Nanobody Design Against an Anti-Sigma Factor Antagonist

Target, an anti-sigma factor antagonist from Planctomycetota: MVVLELSGDIDLHRSVDLRSSLLETLGEQPAVTVINMREVGFMDSSGLATLVEAMQLSRRYGGQLKLVGISRRVRSIFEISRLDKIFQIYDNEAEALSG

Starting nanobody, numbered sequentially rather than by an antibody scheme: QVKLEESGGGLVQAGRSLRLSCAASEHLSSLFLMGWFRQAPGKERESVAVIVGFINIISYADSVKGRFTISRDNAKKTLYLQMNSLKPEDTAVYYCAAIEDIRTLEYSWGQGTQVTVSS

The two are predicted to dock like this:
């Protein structure tokens, strides 16, 4: 299990670094990757695309990618775009580990 | 604000097909989200099919999955809804909708086009 901590607004510039970190992490093919978003206040389309890419890469090697602690604003973005139906989203790491 | 204009509605027999079009005033690639919604009499408006534009992810309501197809033609600034195997319960006013800016999550709506499916 690997945990990545994100913070602040995830925009185009921040998404480049995030993508690099995710690709490095997923290259080790962890069985479970947890992305902690508790300190993330906003995410634009580039951040969303990065998370979708990571989820798809994880699924290709049989891993799971789990999101925890998403804010109400970020959750609204996922719900309106229907991405909440394809991501595993939990309130905290304890719930993510039990599901 | 993006302006949206639907067309292609009408009266059609159950089991047949209909194609809706939505002309947009802006390039479709500049929109965060675009899609089709419908509202039957006395019911709340519900999503039918949506595209998250930048990442090109499409979602369908369970009731239309396998029968309806959303697509777009960027050159014509047009969103389509192909509706196959129509049922009387598909009868509704169909709306084209878009969200331009992910920061506000505000929908722009077309005027709607009536689809009536007779048995």
């Amino acid at each position: 299990m690997v945990v990545l901590e994100l913070s602040g607004d995830i925009d185009l510039h921040r998404s480049v670094d995030l993508r690099s970190s995710l690709l490095e992490t997923l290259g080790e093919q962890p069985a479970v990757t947890v992305i902690n978003m508790r300190e993330v206040g906003f995410m634009d389309s580039s951040g969303l695309a990065t998370l979708v890419e990571a989820m798809q890469l994880s699924r290709r090697y049989g891993g799971q990618l789990k999101l925890v602690g998403i804010s109400r604003r970020v959750r609204s973005i996922f719900e309106i775009s229907r991405l909440d139906k394809i991501f595993q989203i939990y309130d905290n790491e304890a719930e993510a580990l039990s599901g | 604000q993006v302006k949206l204009e639907e067309s292609g509605g009408g009266l059609v027999q159950a089991g047949r097909s209909l194609r809706l079009s939505c002309a947009a005033s802006e390039h479709l690639s500049s929109l965060f989200l675009m899609g089709w919604f419908r509202q039957a009499p006395g019911k709340e408006r519900e999503s039918v099919a949506v595209i998250v534009g930048f990442i090109n992810i499409i979602s369908y309501a369970d009731s239309v999955k396998g029968r309806f197809t959303i697509s777009r033609d960027n050159a014509k600034k047009t969103l389509y809804l192909q509706m196959n195997s129509l049922k009387p319960e598909d009868t509704a006013v169909y709306y084209c909708a878009a969200i331009e800016d992910i920061r506000t999550l505000e929908y722009s709506w077309g005027q709607g086009t009536q689809v009536t499916v007779s048995s």

All structures and effects here are computed, not measured, with each outcome drawn from comparing the scores of predicted interfaces.

1. The mutant p.Ile102His is inferior by the score to its parent, the leading design so far and here the starting nanobody. Ile102, in CDR3, rests against target Asp44 and Ile77. With histidine the complex cannot be placed reliably, so the new contacts are unknown. A polar ring is plausibly a poor partner for Ile77. The parent keeps Ile102.

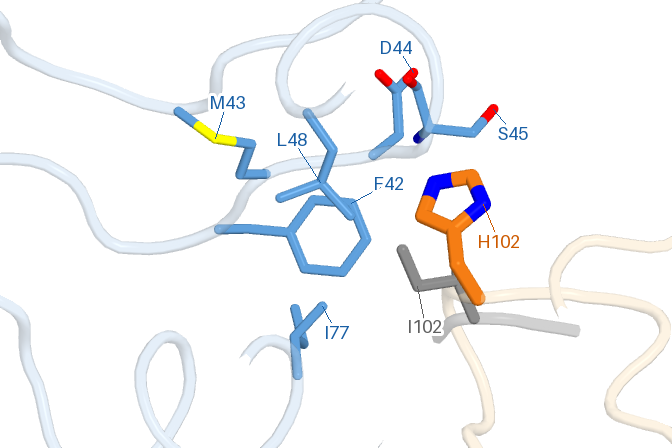
The p.Ile102His site with target Asp44, Leu48 and Ile77; in close-ups the old side chain is gray, the new one orange and target residues blue. Dashes in these pictures mark polar contacts in a single prediction; the text goes by what most predictions agree on, which may be fewer bonds.

2. The edit p.Phe32Asp is predicted to boost binding. In CDR1, Phe32 lies against target Leu48, whereas Asp32 only grazes target Ser45. Binder Phe54 takes over contact with Leu48, and binder Leu33 and Ile102 reach target Ile80, although binder Ile57 and Arg103 lose target Leu83 and Phe42, respectively. Removing the ring may let its neighbours settle, and the new charge may also matter. This mutant becomes the parent.

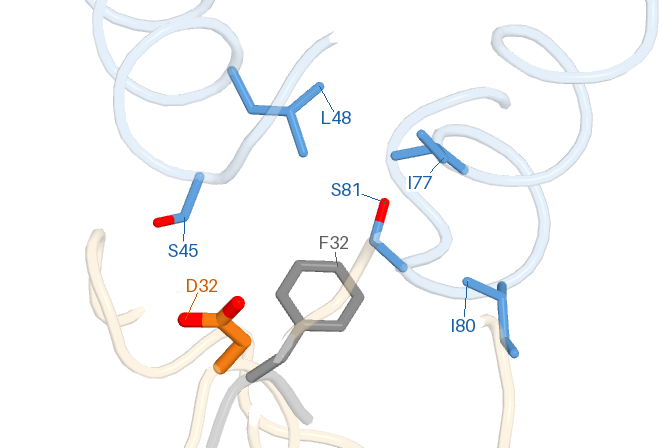
The p.Phe32Asp site with target Ser45, Leu48 and Ile80.

3. With p.Gly53Leu, predicted binding is stronger. Neither residue at this CDR2 position touches the target consistently. Binder Ile57 regains target Leu83 and binder Arg103 regains target Phe42, while binder Leu33 leaves target Ile80. Replacing a flexible glycine could steady the loop, but direct contacts do not explain the gain. Leu53 is carried forward.

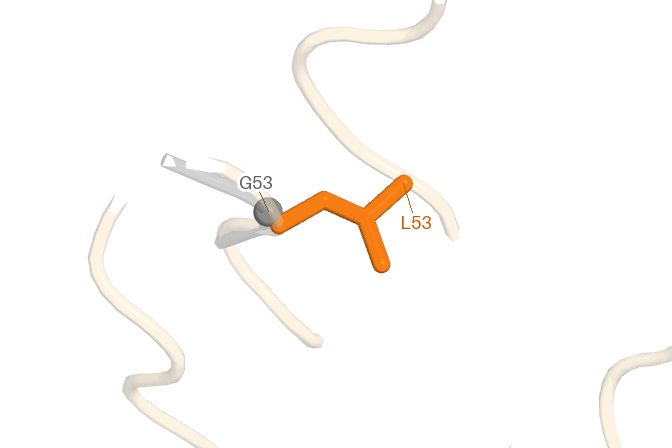
The p.Gly53Leu site, with no target residue near enough to be drawn.

4. The edit p.Ile99Lys is predicted to diminish binding sharply. Ile99, in CDR3, is one of several binder side chains gathered around Ile80 on a target helix. The lysine mutant yields no trustworthy complex. A likely reason is the cost of bringing a charge into a nonpolar cluster with nothing to compensate for it. Ile99 stays.

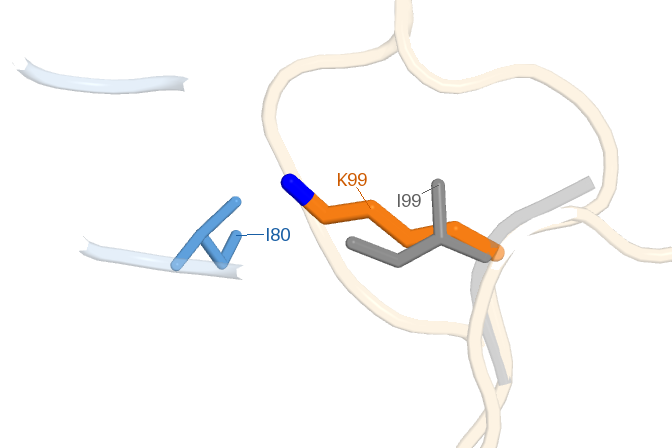
The p.Ile99Lys site with target Ile80, the mutant overlaid on the parent's pose.

5. Predicted binding is weaker for p.Phe54Glu. The CDR2 ring of Phe54 covers target Ser45, Leu48 and Ala49, while glutamate offers only a hydrogen bond to Ser45. Binder Asp32 also bonds to that serine, and binder Leu33 returns to target Ile80. These additions apparently cannot repay the loss of nonpolar cover on the helix, and the edit is dropped.

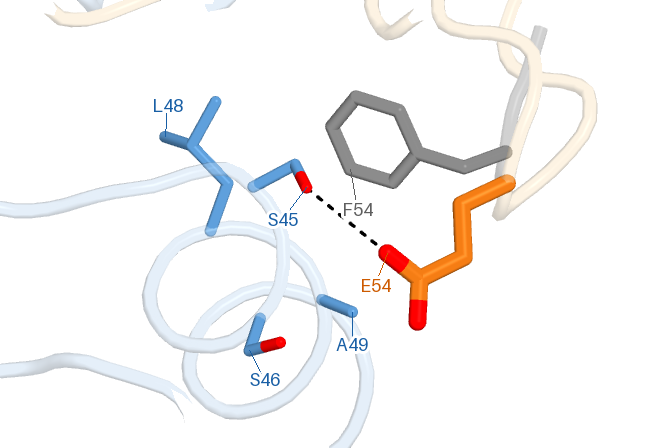
The p.Phe54Glu site with target Ser45, Leu48 and Ala49.

6. The mutant p.Ile57Phe + p.Ser59Asp + p.Tyr107Phe is superior by the score. In CDR2, Ile57 touches target Val52 and Leu83, whereas Phe57 spreads across target Arg82, Leu83 and Ile86. Asp59 keeps the serine's contact with Arg82 and adds a salt bridge to target Lys85. In CDR3, position 107 meets target Ile80 with or without its hydroxyl. Binder Ile55 also gains Leu83. Broader packing and charge pairing are both plausible benefits, but this comparison cannot divide the credit. All three edits enter the parent.

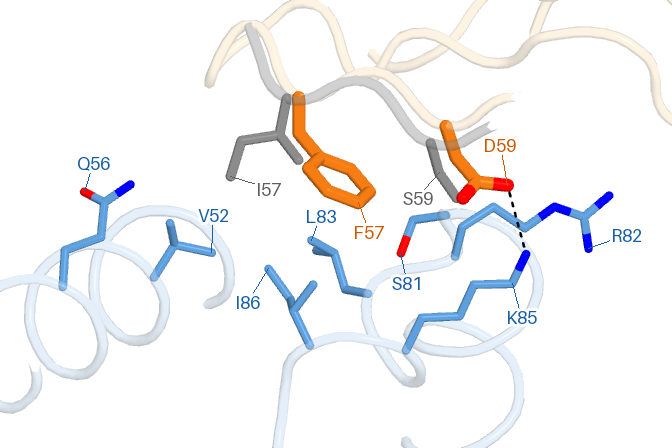
The p.Ile57Phe and p.Ser59Asp sites with target Val52, Arg82, Leu83, Lys85 and Ile86.

7. The edit p.Asp59Asn is predicted to diminish binding. Asparagine still lies against target Arg82, but the contact with target Lys85 disappears, salt bridge included. Because the two side chains are nearly the same size, the result suggests that negative charge is what suits this basic patch. Asp59 is retained.

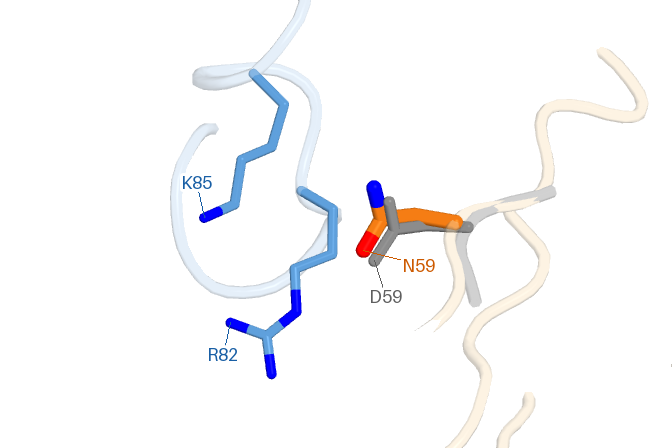
The p.Asp59Asn site with target Arg82 and Lys85.

8. By the score, p.Asp32Ser is inferior to the parent. Both side chains merely brush target Ser45, though in the mutant binder Ile102 loses target Ile80. The local contacts explain little. Since serine is also small and polar, the advantage of aspartate probably goes beyond being less bulky than phenylalanine. Asp32 remains.

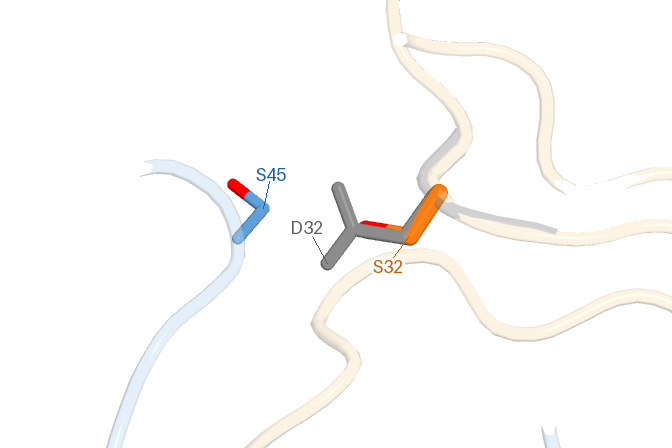
The p.Asp32Ser site with target Ser45.

9. For p.Arg103Leu, predicted binding is weaker. Arg103, in CDR3, runs along target Phe42, Met43 and Asp44, and its backbone forms a hydrogen bond with target Arg73. Leucine preserves all of this except the Met43 contact. Elsewhere, the backbone of binder Tyr60 gains a bond to target Arg82, but binder Asp59 loses its salt bridge and binder Ile102 leaves target Ile77 and Ile80. Arginine's reach, and perhaps its charge near Asp44, may help seat the whole nanobody. The parent is unchanged.

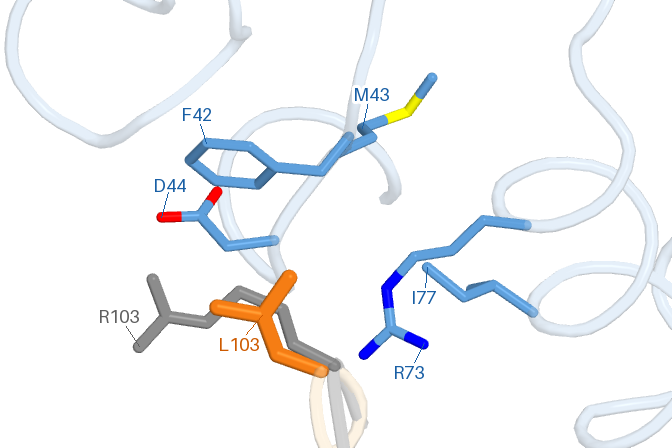
The p.Arg103Leu site with target Phe42, Met43, Asp44 and Arg73.

10. The mutant p.Phe54His is far inferior by the score. Histidine keeps target Ser45 but gives up phenylalanine's contacts with Leu48 and Ala49. Binder Ile55 also loses target Val52 and Leu83, and binder Ile102 loses Leu48, despite new contacts from binder Asp32, Leu33 and Val50. A ring alone seems insufficient: as with glutamate, a more polar side chain leaves a nonpolar patch poorly covered. Phe54 is kept.

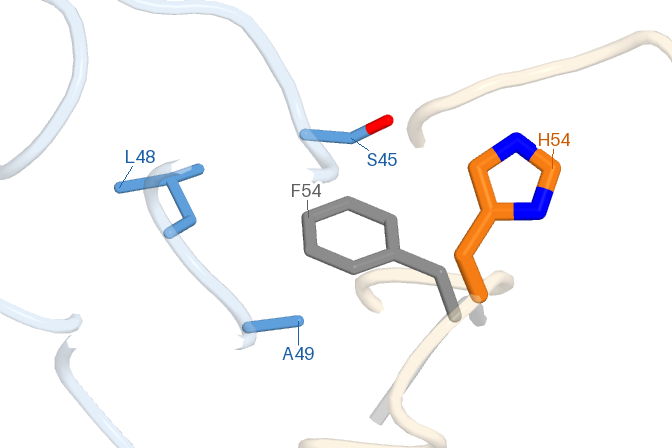
The p.Phe54His site with target Ser45, Leu48 and Ala49.

11. With p.Asp32Glu, predicted binding is essentially unchanged. The longer side chain turns a glancing contact with target Ser45 into a hydrogen bond. Binder Leu33 gains target Ile80, and binder Ile102 trades target Asp44 and Leu48 for Ser45. Both acids thus fare alike, and aspartate outscores phenylalanine and serine, which points to charge more than to this particular bond. Asp32 stays in the parent.

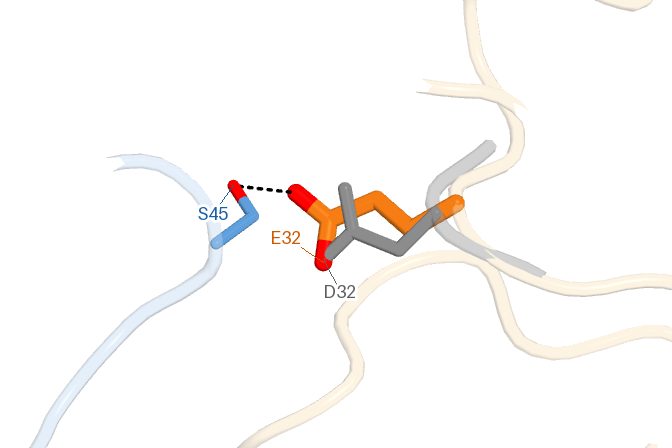
The p.Asp32Glu site with target Ser45.

12. The edit p.Phe57Val is predicted to diminish binding. Phenylalanine spans target Arg82, Leu83 and Ile86, but valine makes no lasting contact. Binder Leu33, Phe54 and Arg103 lose target Ser81, Ala49 and Phe42, respectively, while binder Ile102 gains Ser81. Nonpolar character is apparently not enough without the size to reach the surface. Phe57 is retained.

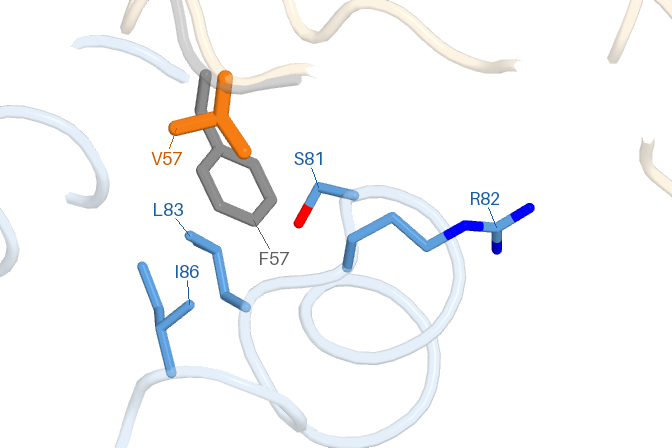
The p.Phe57Val site with target Arg82, Leu83 and Ile86.

13. Predicted binding is much weaker for p.Phe57Ile + p.Ile99Ala + p.Phe107Leu. In the parent, Phe57 covers target Arg82, Leu83 and Ile86, while Ile99 and Phe107 both meet target Ile80. The mutant has no dependable placement on the target. Each replacement is smaller, so packing may thin in two regions at once, but no single edit can be blamed. None is carried forward.

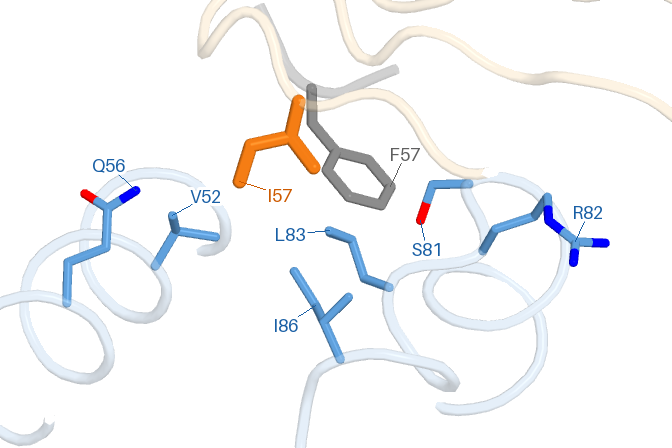
The p.Phe57Ile site with target Val52, Arg82, Leu83 and Ile86.

14. The mutant p.Ile55Tyr is superior by the score. In CDR2, Ile55 touches target Ala49, Val52 and Leu83. Tyrosine gives up Ala49, keeps the other two, adds Ile86 and forms hydrogen bonds with the backbone of target Ser81 and Arg82. A nonpolar ring with a polar tip seems well matched to a hydrophobic patch bordered by backbone groups. Around it, binder Leu33 moves from Ser81 to target Ile80, binder Phe54 gains Ser81 and binder Ile102 gains target Ser45, while binder Phe57 and Ile99 lose Leu83 and Ile80, respectively. This mutant becomes the parent.

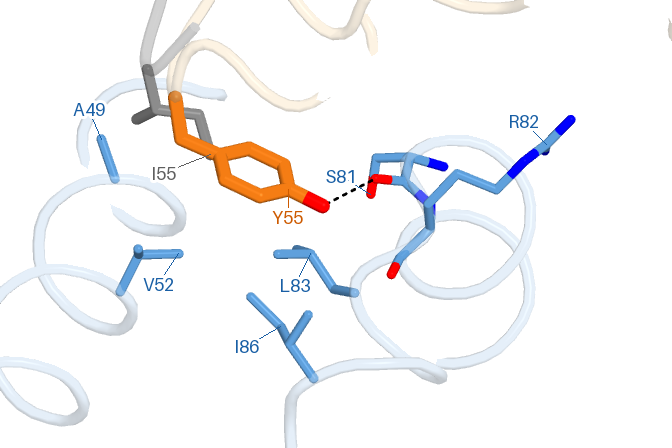
The p.Ile55Tyr site with target Val52, Ser81, Arg82, Leu83 and Ile86.

15. The combination p.Phe54Trp + p.Tyr55Arg + p.Phe57Leu is predicted to diminish binding greatly. The parent's three CDR2 rings together cover a surface running from target Ser45 and Leu48 through Val52 to Arg82 and Ile86. No reliable complex emerges for the mutant. Tryptophan may crowd the helix, arginine may bring a charge among nonpolar residues, and leucine may fall short, but these effects cannot be separated. The parent stands.

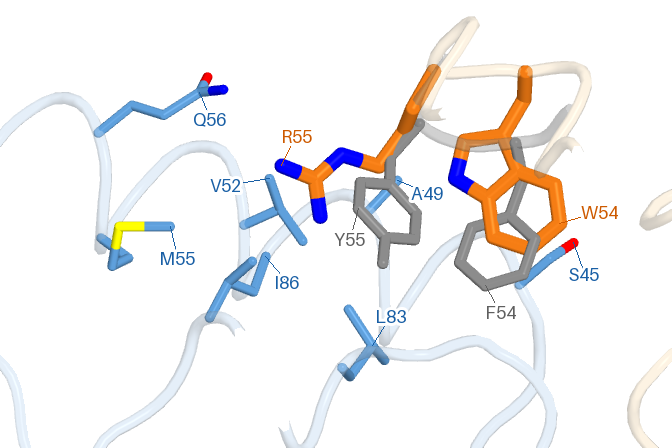
The p.Tyr55Arg and p.Phe54Trp sites with target Ala49, Val52, Leu83 and Ile86, the mutant overlaid on the parent's pose.

16. With p.Phe54Thr, predicted binding is far weaker. Phe54 lies against target Ser45, Leu48, Ala49 and Ser81, and with threonine the docking becomes too uncertain to assign contacts. A short polar side chain presumably cannot cover this area, in keeping with the glutamate and histidine results. Phe54 stays.

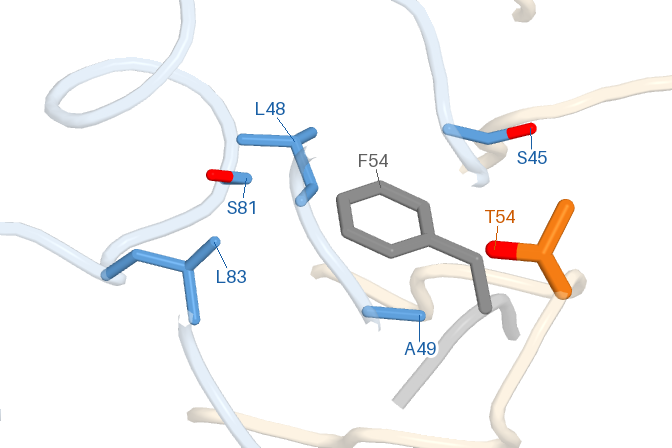
The p.Phe54Thr site with target Ser45, Leu48, Ala49 and Ser81.

The best design overall is mutant 14, which carries p.Phe32Asp + p.Gly53Leu + p.Ile55Tyr + p.Ile57Phe + p.Ser59Asp + p.Tyr107Phe. It is far superior to the starting nanobody by the score, and its interface is predicted with confidence.

Final sequence: QVKLEESGGGLVQAGRSLRLSCAASEHLSSLDLMGWFRQAPGKERESVAVIVLFYNFIDYADSVKGRFTISRDNAKKTLYLQMNSLKPEDTAVYYCAAIEDIRTLEFSWGQGTQVTVSS

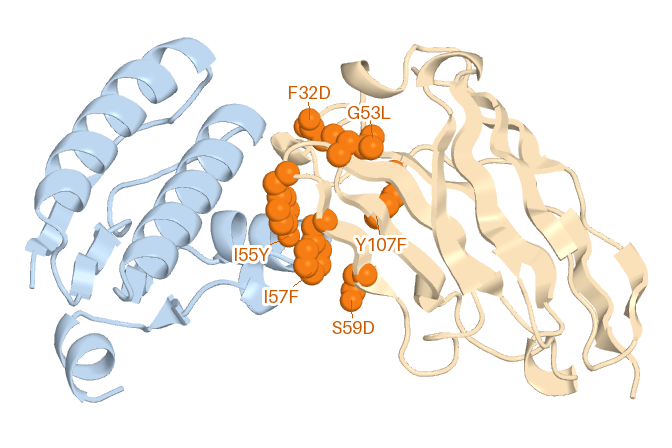
The whole final complex, with the target pale blue, the binder pale orange and side chains that differ from the start as orange spheres.

For this target, the predictions favor an aromatic CDR2 laid over a largely nonpolar helical surface. Binder Phe54 covers target Leu48 and Ala49. Binder Tyr55 meets target Val52, Leu83 and Ile86 while bonding to the backbone, and binder Phe57 reaches target Arg82 and Ile86. Leucine is preferred to glycine at binder position 53, probably for an indirect reason.

Target Ile77 and Ile80 call for nonpolar partners, supplied by binder Leu33, Ile102 and Leu105, the last never varied. Isoleucine is also favored over lysine at binder position 99, although it no longer touches Ile80 in the final model. Charge is favored in particular places: binder Asp59 pairs with target Arg82 and Lys85, an acid at binder position 32 sits beside target Ser45, and binder Arg103 lies along target Met43 and Asp44.

The predictions argue against polar replacements at binder positions 54, 99 and 102, a small side chain at 57, and loss of the charge at 32, 59 or 103.